User: What surface does the binder cover on this Knr4/Smi1-like domain-containing protein from an unclassified Nostoc?

Target: MNDRENIQQYFRNLLEIIENQRPGYIALLKEGLLDDEIQNSITTHPIPEGLMAIYSCVKGYDLEIPKNFDFPTYLLPGYDLIQIDKVDSVINRLQNVHKNPDCWGWQPDMIPFLYGSGGDYYCVRTLSDDRSVVWTPKDDVLYIICQNIKDFILIVTECYKKEMLIFWMKIDIWNVIMI

Starting 72-residue minibinder: MTREELEAEVYEEFAKRALEFMKEAGVEDPEEIEEVLEFYREAAKEIVDEIDDLDDYGKRLTIRFLFLLAMR

Folding the sequences together gives this model.
Amino acid sequence: MNDRENIQQYFRNLLEIIENQRPGYIALLKEGLLDDEIQNSITTHPIPEGLMAIYSCVKGYDLEIPKNFDFPTYLLPGYDLIQIDKVDSVINRLQNVHKNPDCWGWQPDMIPFLYGSGGDYYCVRTLSDDRSVVWTPKDDVLYIICQNIKDFILIVTECYKKEMLIFWMKIDIWNVIMI
Amino acid sequence: MTREELEAEVYEEFAKRALEFMKEAGVEDPEEIEEVLEFYREAAKEIVDEIDDLDDYGKRLTIRFLFLLAMR
Repeated sequence: MNDRENIQQYFRNLLEIIENQRPGYIALLKEGLLDDEIQNSITTHPIPEGLMAIYSCVKGYDLEIPKNFDFPTYLLPGYDLIQIDKVDSVINRLQNVHKNPDCWGWQPDMIPFLYGSGGDYYCVRTLSDDRSVVWTPKDDVLYIICQNIKDFILIVTECYKKEMLIFWMKIDIWNVIMI
Repeated sequence: MTREELEAEVYEEFAKRALEFMKEAGVEDPEEIEEVLEFYREAAKEIVDEIDDLDDYGKRLTIRFLFLLAMR
């Protein structure tokens, strides 16, 4: 089984864990796409195999759907998987907004795949020797999370299995201080 | 590395950020500051207990990931 097929299986396992905790989550993300459909949707960069794997499983969350506070839509607390047909428009907006490289974490070699309502993103780099997953705060330098999407999926899977994402929402420094 | 050593490292990282955040937010009451620090001391213990089954690589990535989620 090639690396792409392994990443697909890891992401399907993650989706099943989330679905068991939040029935209806997979349906919210819609049906995955064929490779040529994915390739036609993100035209600005070569698409890393990890993103091909993710979007072959699901289309993503439509950011235009109003939030239902009774049903969490996130892949990570505060972050939704970007529906694939919106990724190029997000890239174009980020390129236009972040023209001062000294003040911003976003770089043009990145593909955003998680959207934060505060204007920050999780992205993957598209360099031949660097497929790192990074977090790009709105007004700060980027933070490297891990070396690739496979490791990212596995870390998130562990957090769901251990129920640590609900725990860590409680320890969020804003919640601890402001409550 | 022992569990106690890892627990101390996690606490030190989270506590340092919590102190910076409280200073920026104007939290000055020593009793309130100590309550927050004790909260993160217990959180560090819970983190280390939960990740004990992971290898060293998995532990480091999980701690870094959770720190960025909680302490941003």

Model: A largely hydrophobic surface running from the target's W135 and Y143, past I155 and M164, to I171 through I177, with charged D151, E158 and K162 alongside. All structures and outcomes here are computed predictions, not measurements.

User: How should F21V+V36I+Y57F+L69M rank against the starting design in binding?

Model: Far below it, by prediction. The binder's F21 originally lies against the target's I173, W174 and I177, and Y57 hydrogen-bonds to D151, which phenylalanine's side chain cannot do. The variant has no reliable pose, so the cause stays unclear.

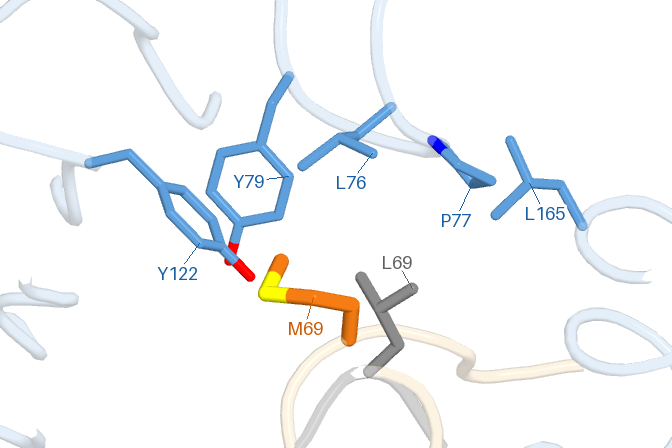
L69M, laid onto the earlier pose near P77, Y122 and L165, with old side chains gray, new ones orange and target residues blue. In every panel, a dashed line is a polar contact in that particular model; the text follows the consensus of the predictions, so the two can differ.

User: Is binding impaired by G58M+L61A?

Model: Not at all; it is predicted to be greatly enhanced. In the binder's third helix, M58 reaches the target's L154 and I155, where glycine made no steady contact. A61 keeps I155 but gives up C146, and Y57 gains a hydrogen bond to the target's Q147 backbone. Moving bulk from 61 to 58 may suit this greasy patch. This becomes the working design.

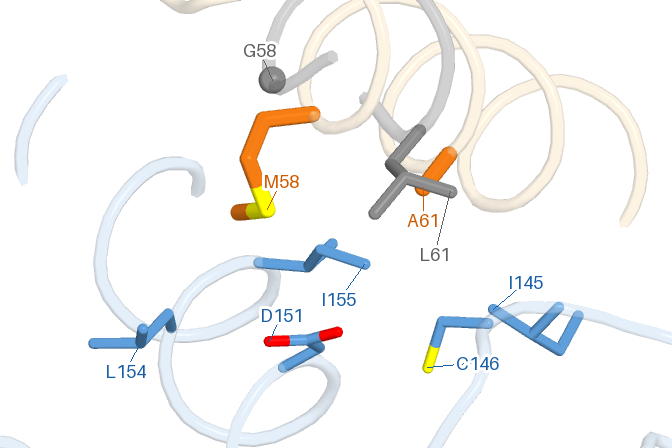
G58M and L61A near C146, L154 and I155.

User: How does F39I+Y57N+L69R+A70N fare against the working design?

Model: It is predicted to fare worse. The binder's R69 finds the target's P77 backbone, but N57 loses tyrosine's bonds to Q147 and D151, and I39 and N70 both lose I171. Those losses plausibly outweigh the gain.

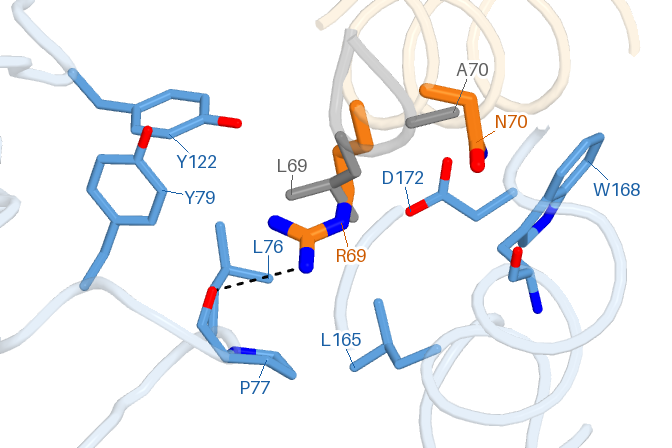
L69R and A70N near P77, L165 and W168.

User: Is binding preserved with V36I+Y57L?

Model: No, predicted binding drops sharply. The binder's I36 adds contact with the target's I177, but L57 no longer holds Q147 or D151. Leucine lacks tyrosine's reach and hydroxyl, making it the likelier culprit.

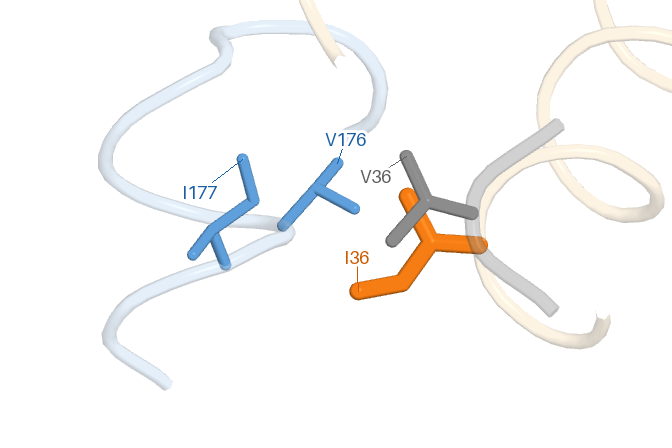
V36I beside V176 and I177.

User: Where should Y57D+M58G rank?

Model: Far below the working design in predicted binding. No dependable pose emerges. Glycine removes the binder side chain covering the target's L154 and I155, while aspartate would put a negative charge near D151; either could hurt.

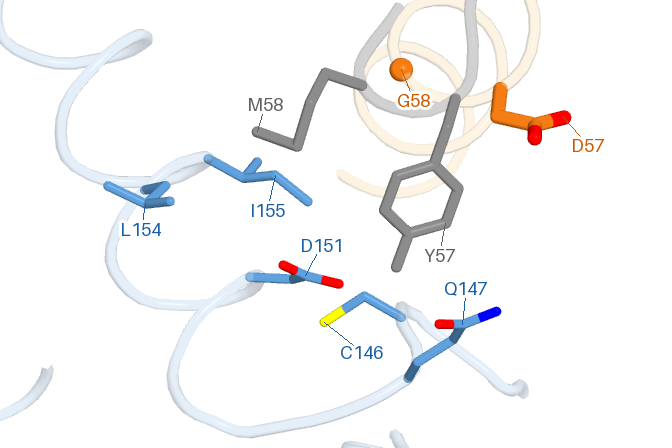
Y57D and M58G near Q147, D151, L154 and I155.

User: Does F39I+L54E+A61I+L69V impair binding?

Model: Yes, severely in the prediction. The binder's E54 forms a salt bridge with the target's K162 but sits near the like-charged E158, and I39 loses K170 and I171. I61 adds contacts and V69 keeps W168. Repulsion and lost coverage may both contribute.

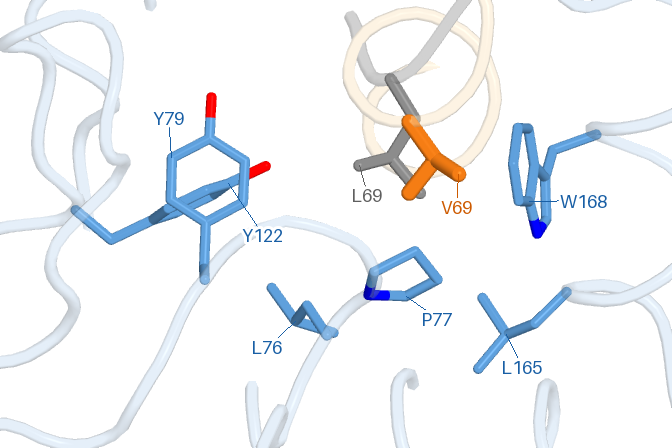
L69V near P77, L165 and W168.

User: How does F21I+V27I+L54Y+A61R fare?

Model: Much worse, as modelled. The binder's I21 and I27 keep their predecessors' partners, and Y54 adds the target's K162. R61 bonds to the I145 backbone but leaves I155, so a long, charged side chain may fit poorly there.

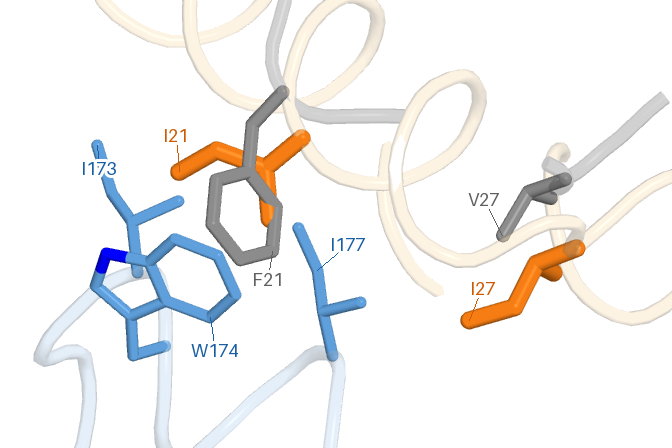
F21I and V27I near I173, W174 and I177.

User: Does R64K+M71K preserve binding?

Model: It preserves and improves predicted binding. The binder's K64 hydrogen-bonds to the target's I144 backbone, which arginine only grazes in the working design. K71 touches W135 as well as Y143, plausibly because lysine's hydrocarbon stem suits aromatic rings. Both replacements join the working design.

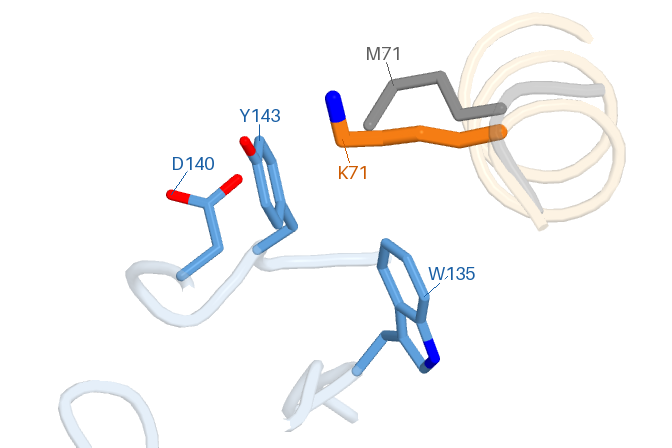
M71K near W135, D140 and Y143.

User: How should F39Q+E50R+L66E+R72A rank?

Model: Below the working design, by prediction. The binder's R50 adds bonds to the target's backbone, but Q39 loses V176 and A72 loses the D120 salt bridge. E66 bonds to W168 yet leaves C159, bringing charge into a nonpolar patch, which may be costly.

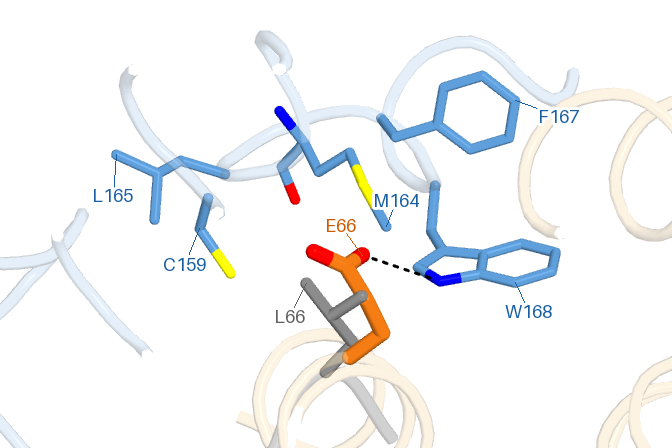
L66E near C159, M164 and W168.

User: Is binding impaired by I47A+E50M?

Model: No, it is expected to be enhanced. In the binder's second helix, A47 withdraws from the target's M164 and F167, while M50 lies against both and keeps the backbone bond to K162. Methionine probably suits this hydrophobic pair better than glutamate, with alanine making room. The working design takes both.

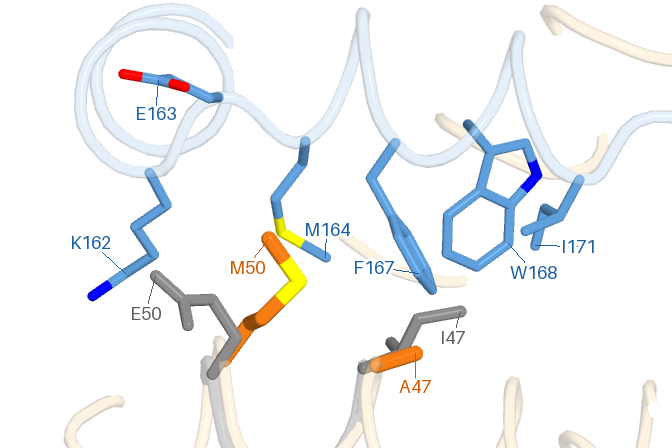
I47A and E50M near K162, M164 and F167.

User: How does F67Y+A70I fare?

Model: Far worse in the prediction. The binder's Y67 loses phenylalanine's contact with the target's W168. I70 meets W168 and I171, but the binder's F14 loses both, suggesting that added bulk displaces a neighbor.

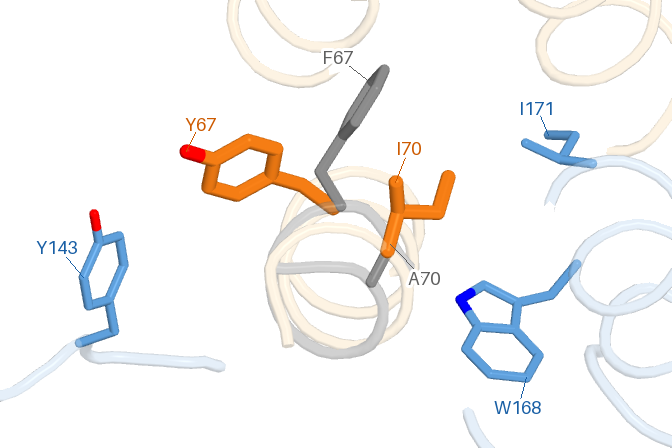
F67Y and A70I near Y143, W168 and I171.

User: Is binding preserved with E46K+L54K?

Model: No, predicted binding is greatly reduced. The binder's K46 bonds to the target's K162 backbone and K54 pairs with E158, but the pose shifts, and the first helix loses contacts with I171 and I173. The new polar links apparently cannot compensate.

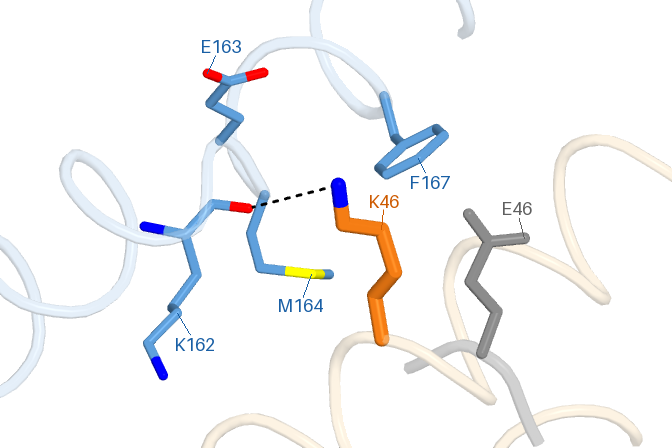
E46K near K162, M164 and F167.

User: Where should L54F+M58A rank?

Model: Far below the working design in modelled binding. The binder's F54 adds the target's K162, while A58 keeps I155 but cannot reach L154. That fits a need for length at 58, although every variant replacing L54 also fares badly.

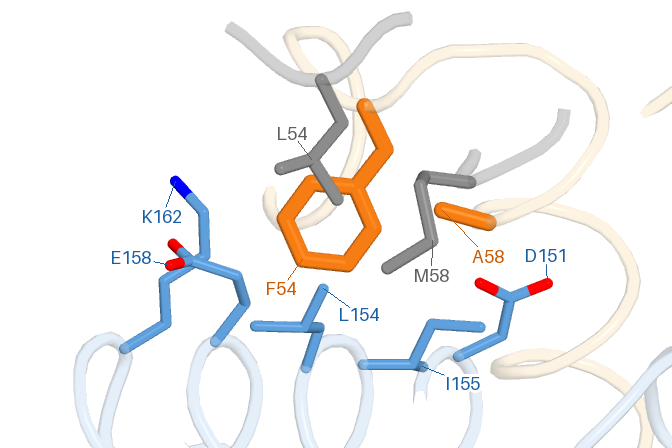
L54F and M58A near L154, I155, E158 and K162.

User: Does V36I+L68I impair binding?

Model: No, predicted binding is about unchanged. The binder's I36 settles against the target's I177 and I68 adds I145, while Y57 loses Q147. The working design stays, and this tolerance of V36I points further toward Y57L as the earlier problem.

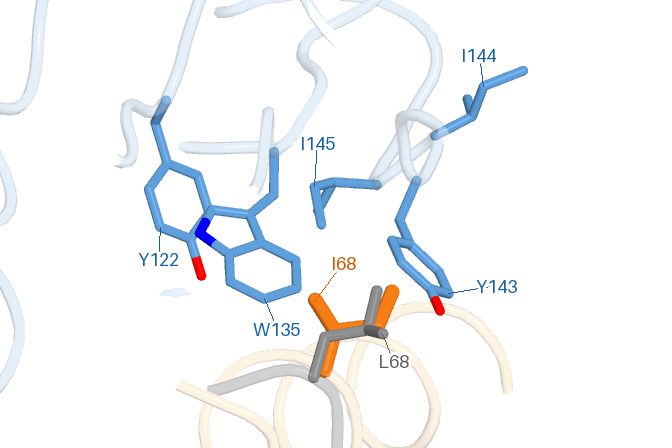
L68I near W135, Y143 and I145.

User: How does F21A+T62I+L68I+A70S fare?

Model: It is predicted to fare better. The binder's I62 extends from the target's I155 to E158 and C159, I68 adds I145, and S70 hydrogen-bonds to W168, which alanine only brushes. A21 loses I177 but keeps I173 and W174. No single replacement can claim the gain, and all enter the working design.

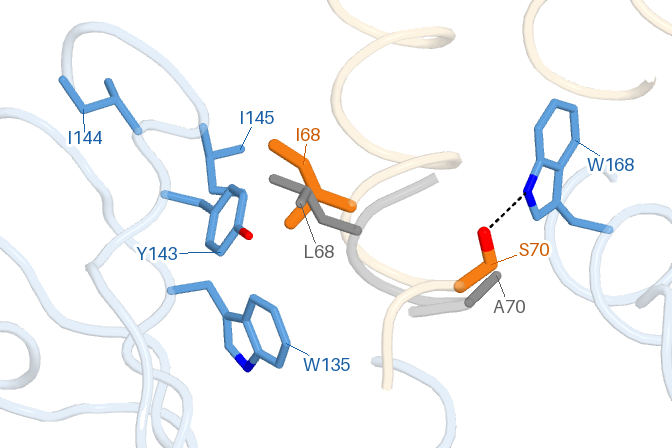
L68I and A70S near Y143, I145 and W168.

User: Is binding preserved with I62V+F65Y?

Model: No, the prediction shows it reduced. The binder's shorter V62 loses the target's E158 and C159. Y65 keeps phenylalanine's partners and adds F152, but its hydroxyl may be unwelcome in that hydrophobic pocket.

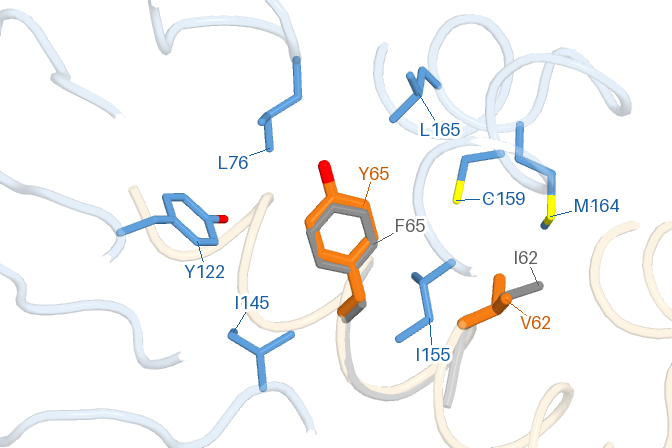
I62V and F65Y near L76, Y122, I155 and C159.

User: Which design is best overall, and what does this target want?

Model: The best carries F21A+I47A+E50M+G58M+L61A+T62I+R64K+L68I+A70S+M71K and is predicted to bind far better than the start.

Final sequence: MTREELEAEVYEEFAKRALEAMKEAGVEDPEEIEEVLEFYREAAKEAVDMIDDLDDYMKRAIIKFLFILSKR

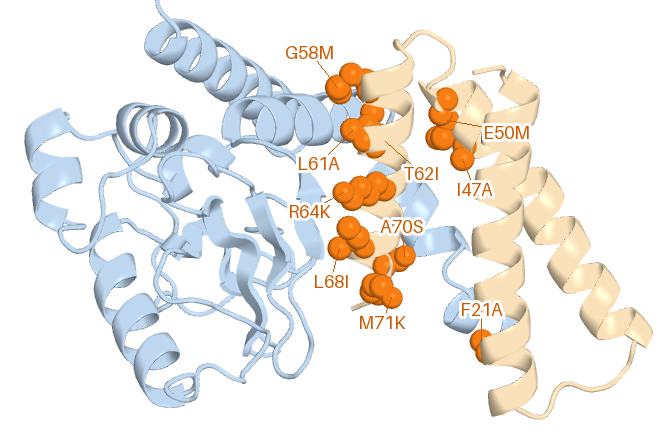
The final complex, with the target pale blue, the binder pale orange and side chains that differ from the start as orange spheres.

The predictions favor a hydrophobic third helix on the binder: long M58 over the target's L154 and I155, small A61, I62 reaching C159, F65 by L76 and Y122, and L66 and F67 against W168. On the binder's other helices, F14 and F39 cover the target's I171, and M50 covers M164 and F167. The favored polar links are the binder's Y57 to D151, K64 to the I144 backbone and small S70 to W168, with K71 lying against W135 and Y143.

They disfavor replacing the binder's Y57, L54 or F39, shortening 58 or 62, enlarging 61, putting anything bigger than serine at 70, and adding charge at 66 or hydroxyls at 65 and 67. Because replacements always come in groups, each of these preferences is an inference.